Reading the interface between a minibinder and ThsB

The starting design is a 78-residue minibinder that rests mainly on its third helix against the bacterial Thoeris protein ThsB, a TIR-like domain protein. All structures and binding outcomes described here are computed predictions, not laboratory measurements.

Target sequence: MATVRRKCFISYHHADQDAVNRFIRDFDHEADCFIARGLGEEMSPDIIQSTDTSYVMRRIRERFLKDSTVTIVLLGACTWARRYVDWEIQASLRQGEYTVPNGLLGIKLPSYAGKFPNRFNLNLRSEGEDDCYARHREYPETTSSLVQSIENAYQRRNTHRHLITNPRDRMSYNRQC

Starting design: SLENFTPLEKRVLQQAAEEGIVDIEQDPDGVAFFKLFMDAVAESPDGGKLTQDELVDLFEALLNQYRIGKYISDARNQ

Predicted structure:
């Protein structure tokens, strides 16, 4: 009967802000498909008390990725080129004794131009669904399609995490787009 | 006005604007968030270790998440 709404962390390129807002309006607010997590209403100086890049990324991970279970990468024309998107995917895919990775779902925005972030690609084996961790979809036409996509990604954190490819090297510079 | 920004803050904000992360003239909320971000950098014992490029990238990532939260809050209030 009642479908559990999954808490989703949204990774995106700022140039796609209008499309991202529309996605959240259409599916988080209006259709109640998921619960988006962001900093806006919880922003305070103590979130940014440390300026070490590792520390700030750890705080983001602890406050928002830890609270989420699925990472949605909203794929625009240049999303692949931003190194912070790579860092967010890397943080999402960490696993260990006390860390369960987020499900990883790519959703193509209308601006999508054919490229995935490299770390997202590393989790898209071409041999079949059961052989890869990440999933990607066209922009959803229905709420049911989105809910099913999110739930599939959520379940794969338990059933497919052995397929994760998450090298320690991070993208060290932005690419030209 | 940027009269209260340090030279480093002006450089980081200008680079962010050149990259399209924030519009200095059209996005006062983004500029206000930038100042909060840079104030936190200045208060950190390790703040001086971040390069200008690292500051821009961290600002971008945090601004994106701030904008998500702000949009959700604004939409749910009306």

Target residues are always marked as such; the others belong to the binder. In helix 3, D57 and E60 face a basic patch formed by target R82 and R83. N64 hydrogen-bonds to target Y12, while I68 and Y71 lie against target I24. From helix 1, E19 reaches target H14 and R82, and helix 2 leans on target M43 and I48. Each design is made from the best one so far, called the parent sequence.

Problem 1. Rate A75K, near the end of helix 3, as a modification to binding.

Solution. Beneficial, the prediction says. Alanine only grazes target H29, whereas the longer lysine lies against it, so the extra reach probably helps. A75K enters the parent sequence.

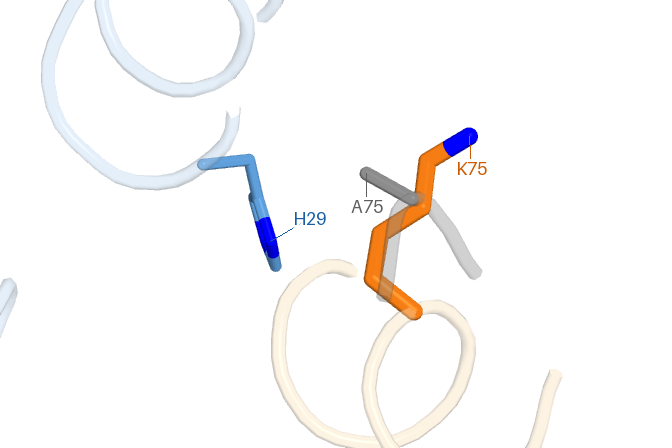
A75K beside target H29, with the old side chain gray, the new one orange and the target residue blue. In every panel, a dashed line is a polar contact in that particular model; the text counts only contacts that most of the models share.

Problem 2. Describe how the design with D53W, L58D and K75T, all in helix 3, binds compared with the parent sequence.

Solution. It is predicted to bind far more weakly, and is dropped. W53 loses the backbone hydrogen bond to target R83, and D57 parts from target R82 and N174. D58 gains a salt bridge to target R61 and T75 hydrogen-bonds to target H29, but these apparently fail to compensate. No single substitution can be blamed.

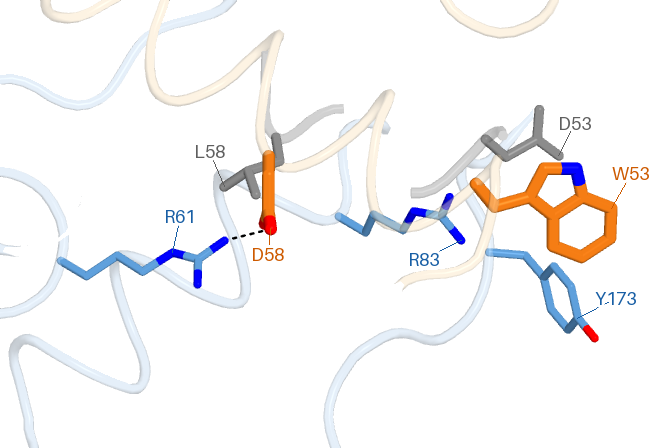
L58D and D53W with target R61, R83 and Y173.

Problem 3. Could you say whether D53E is a favourable change for binding?

Solution. No, it is computed to be unfavourable, so D53 stays. Glutamate keeps the charge but loses the backbone hydrogen bond to target R83, as tryptophan did. The shorter aspartate may seat this end of helix 3 better.

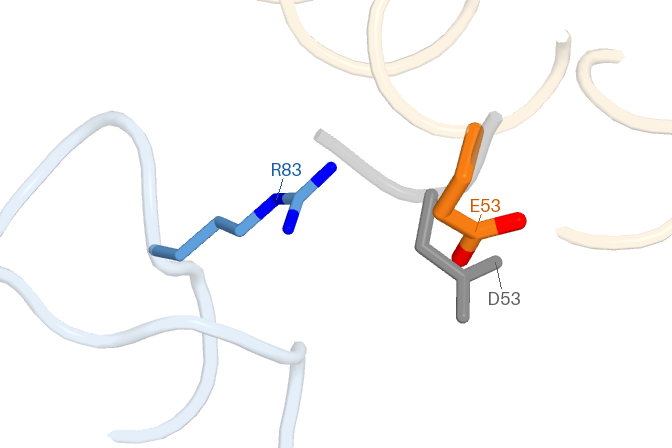
D53E with target R83.

Problem 4. Does A40Y, in helix 2, weaken or strengthen binding?

Solution. It weakens predicted binding, so A40 stays. Alanine brushes target T53 and M57, while tyrosine rests against target I48. The contacts alone do not explain the loss, though the ring may be too bulky here.

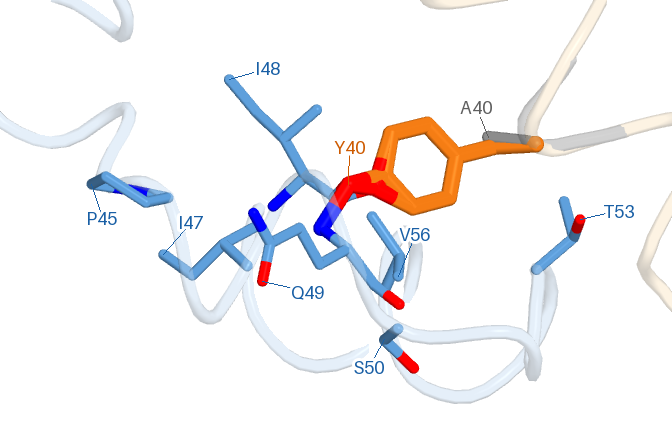
A40Y, with the old binder overlaid on the new pose, near target P45, I48, T53 and their neighbours.

Problem 5. Rate N64Q, in the middle of helix 3, for its effect on binding.

Solution. Very harmful, by prediction, and it is rejected. Glutamine keeps the contacts with target Y12 but loses the hydrogen bond to target Y84. E19 and I21 also lose their hold on target H14, and D57 on target R82. One extra methylene seems enough to upset a closely fitted polar network.

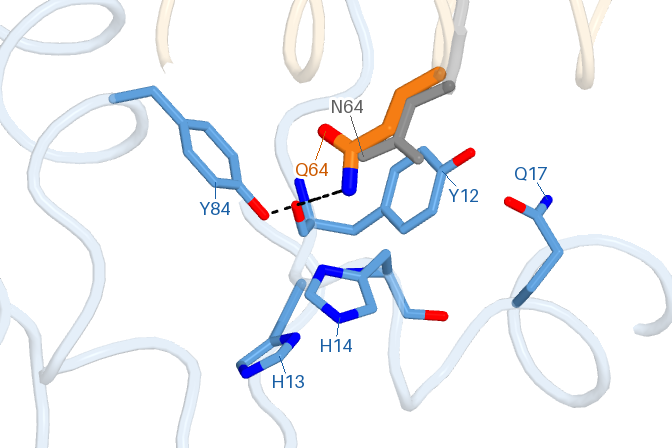
N64Q among target Y12, H13, H14, Q17 and Y84.

Problem 6. How does the design with E43T in helix 2, plus I68V and K75S in helix 3, compare with the parent sequence?

Solution. It is expected to bind more weakly, and is set aside. T43 loses the hydrogen bond to target T53, the smaller V68 no longer reaches target I10, and S75 only skims target H29. Reduced packing is a plausible cause, but the effects cannot be separated.

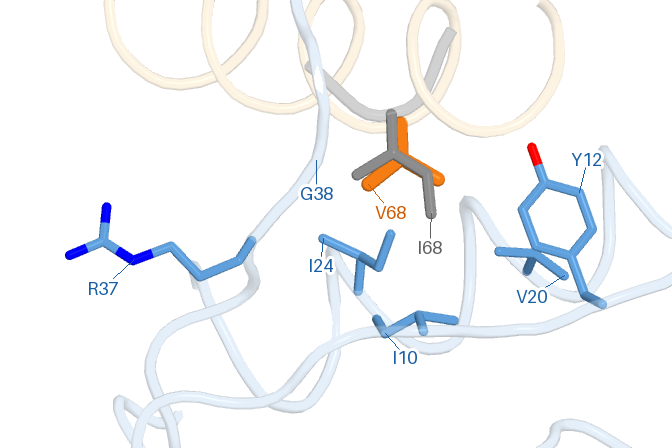
I68V with surrounding target residues, including I10, Y12 and I24.

Problem 7. Is E19K, in helix 1, a favourable change?

Solution. No, it is predicted to be strongly unfavourable, so E19 stays. The backbone hydrogen bond to target H14 survives, but the salt bridge to target R82 disappears, and E60 and N64 lose contact with target Y84. A positive charge beside the arginine probably unsettles the whole patch.

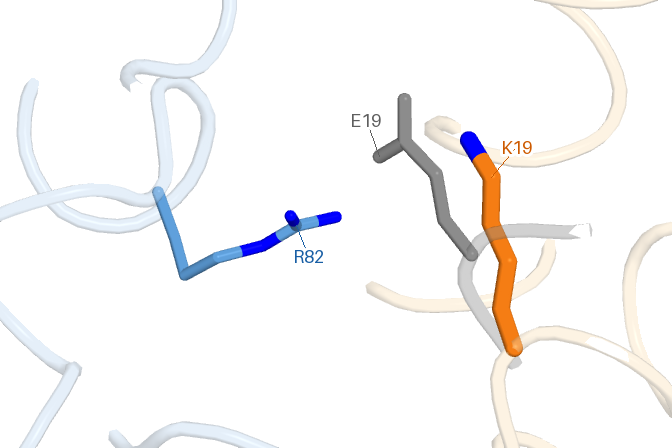
E19K with target R82.

Problem 8. Do A40W, D57E and Y71K, spread over helices 2 and 3, weaken or strengthen binding?

Solution. They greatly weaken modelled binding, and none is kept. W40 spreads over the target stretch from M43 to I48, but E57 lacks aspartate's links to target R82 and N174, and K71 gives up the ring's packing against target I24 and R25. Any of the three could be responsible; broader contact at one site does not guarantee a better design.

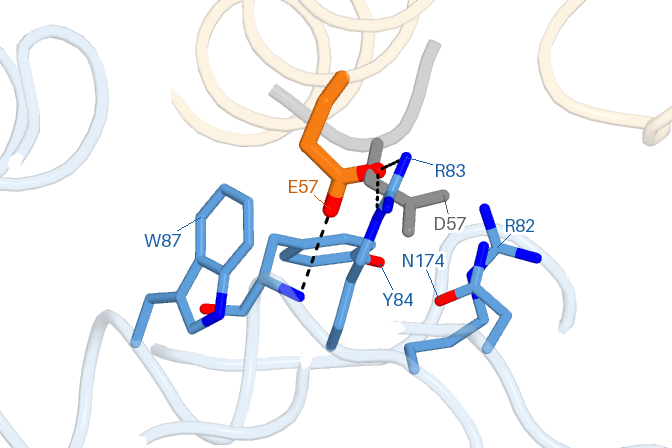
D57E with target R82, R83, Y84, W87 and N174.

Problem 9. Rate F37Y in helix 2 together with D46Y in the following loop.

Solution. Very harmful, according to the prediction, so both are discarded. Neither position makes a consistent contact with the target in the parent sequence or in this design, which leaves the result unexplained.

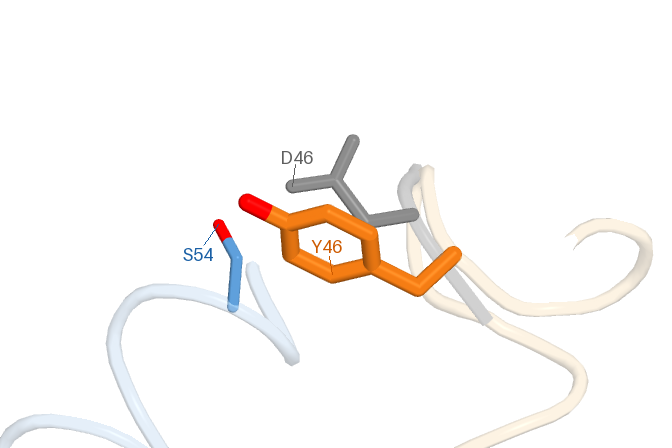
D46Y near target S54, with the old binder overlaid on the new pose.

Problem 10. Describe how the design with I21Y in a loop, plus I72L and R76H in helix 3, binds relative to the parent sequence.

Solution. Its computed binding is much weaker, and the parent sequence stands. L72 still meets target A36, but H76 loses a salt bridge to target E41. Y21 stays against target H14 and adds a hydrogen bond to target R82, while D57 loses target R82 and N174. The tyrosine may compete for that arginine, though its effect is not isolated.

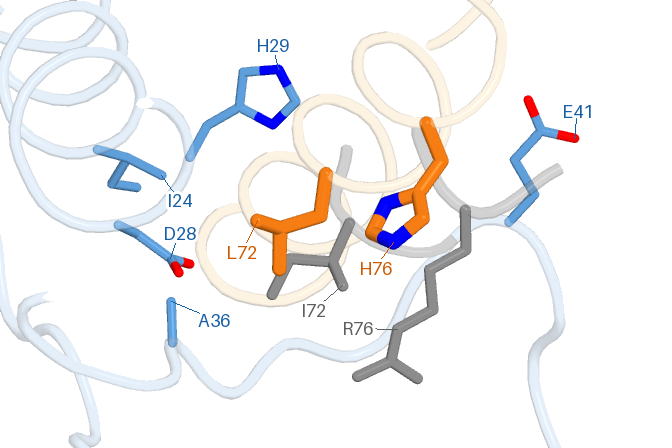
I72L and R76H with target I24, D28, H29, A36 and E41.

Problem 11. Could you say whether E43P, in helix 2, is favourable?

Solution. It is predicted to be about neutral, and is not adopted. Proline gives up the hydrogen bond to target T53, which suggests that this bond contributes little.

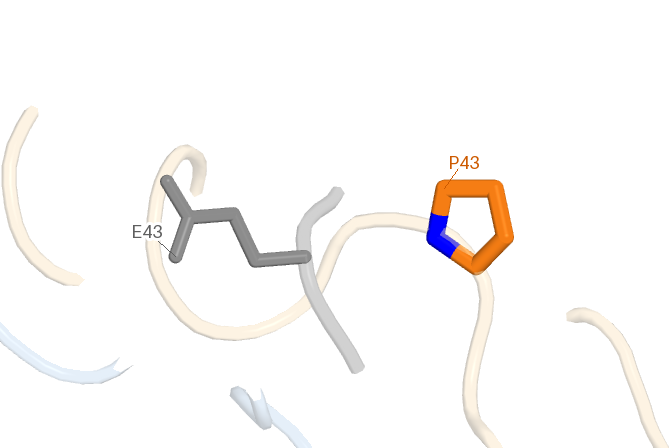
E43P, with the old binder overlaid on the new pose and no target residue near enough to draw.

Problem 12. Do E19L and D57E, both facing the basic patch, weaken or strengthen binding?

Solution. They sharply weaken predicted binding, and are dropped. Both positions lose their salt bridges to target R82, although E57 still pairs with target R83. Leucine has no charge to offer, and glutamate probably places its charge less well than aspartate.

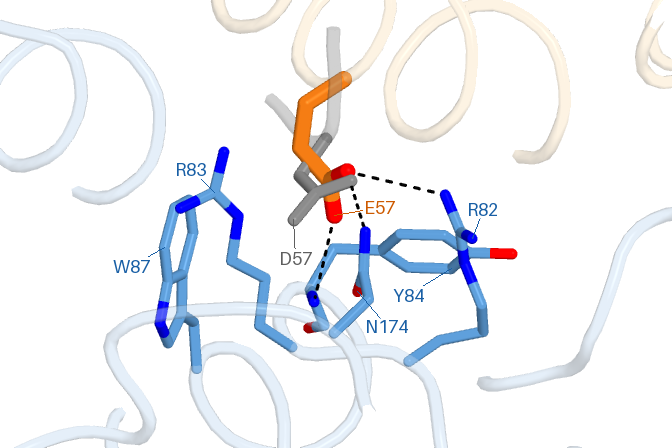
D57E beside target R82, R83, Y84, W87 and N174.

Problem 13. Rate R76V, at the end of helix 3, as a modification to binding.

Solution. Harmful, by prediction, so R76 stays. Like histidine earlier, valine loses the salt bridge to target E41 and finds no replacement. A long, positive side chain seems to suit this acidic edge of the target.

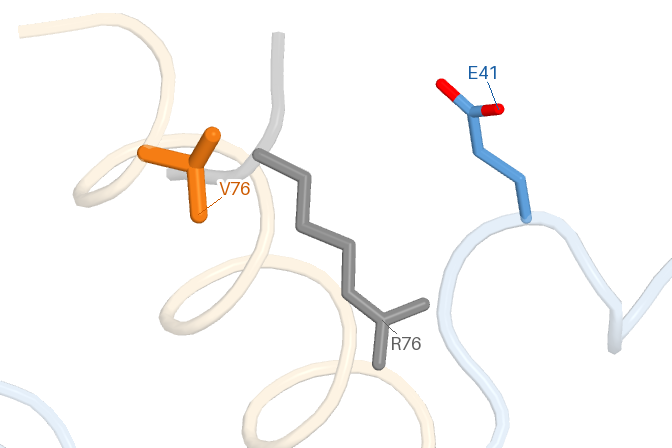
R76V with target E41.

Problem 14. How does the design with E43A in helix 2 and E54D in helix 3 bind compared with the parent sequence?

Solution. It is predicted to bind more tightly, and both substitutions are carried forward. E54 hardly reaches target R83, whereas D54 forms a salt bridge with it. A43 loses the seemingly dispensable hydrogen bond to target T53. The new bridge is a plausible explanation, but neither substitution is tested alone.

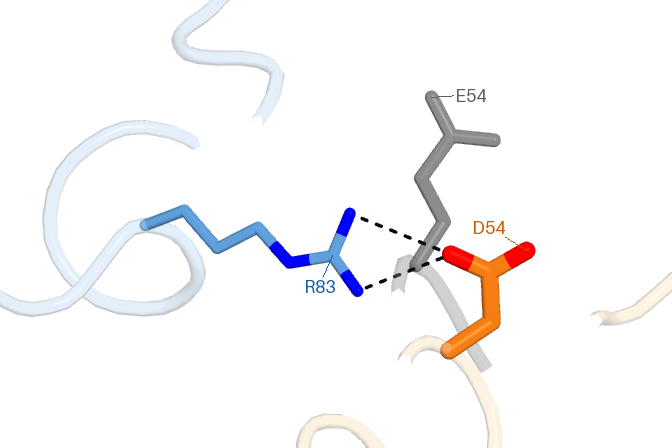
E54D with target R83.

Problem 15. Is the combination of Q26K in a loop with L58I and Y71F in helix 3 favourable?

Solution. Yes, it is computed to be favourable, and all three are kept. I58 retains leucine's contact with target W87 and adds target V56. F71 loses a hydrogen bond to the backbone of target N21 but still lies against target N21, I24 and R25. Position 26 has no lasting target contact either way. The pose also shifts, bringing F33 to target M43 and R76 to target D28. A better hydrophobic fit may contribute, but the credit belongs to the set.

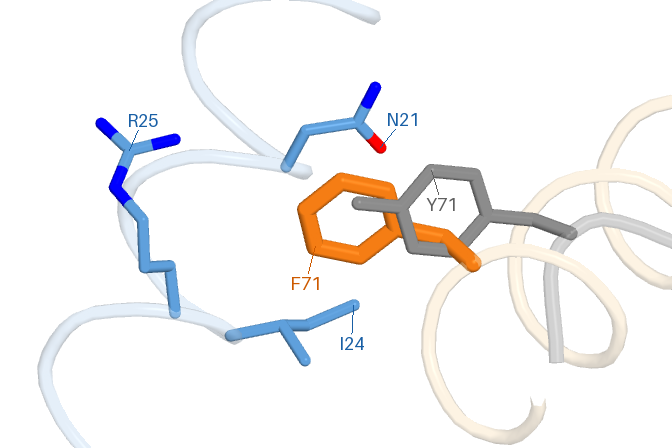
Y71F with target N21, I24 and R25.

This last design is the best overall. It carries Q26K, E43A, E54D, L58I, Y71F and A75K, and is predicted to bind far better than the starting design, with a confidently modelled interface.

Final design: SLENFTPLEKRVLQQAAEEGIVDIEKDPDGVAFFKLFMDAVAASPDGGKLTQDDLVDIFEALLNQYRIGKFISDKRNQ

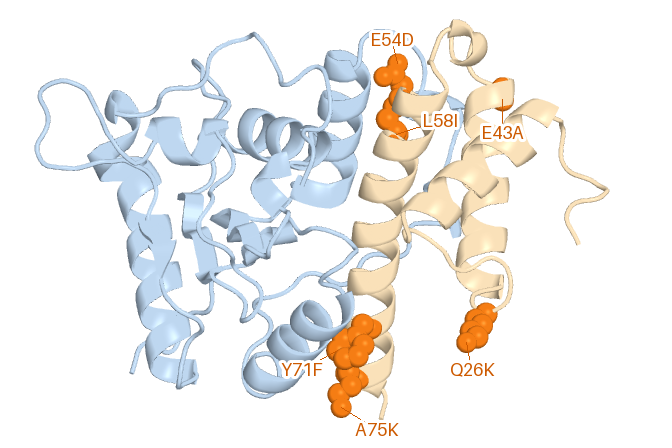
The whole final complex, with the target pale blue, the binder pale orange and side chains that differ from the start as orange spheres.

The predictions favor a binder that meets target R82 and R83 with well-placed acids: glutamates at 19 and 60, and aspartates at 53, 54 and 57. Length appears to matter as well as charge, and the short amide of N64 suits the site between target Y12 and Y84. The best design also sets hydrophobic I58 against target V56 and W87, I68 against target I10, Y12 and I24, and an aromatic ring at 71 against target N21, I24 and R25, although these positions are only varied in combination. Long, basic side chains are favored at 75 and 76, while position 43 appears tolerant.

The predictions argue against reversing the charge at 19, lengthening 53 or 64, and placing a large aromatic at 40. They also advise protecting the salt bridge from D57 to target R82, since every design that loses it is predicted to bind much more weakly.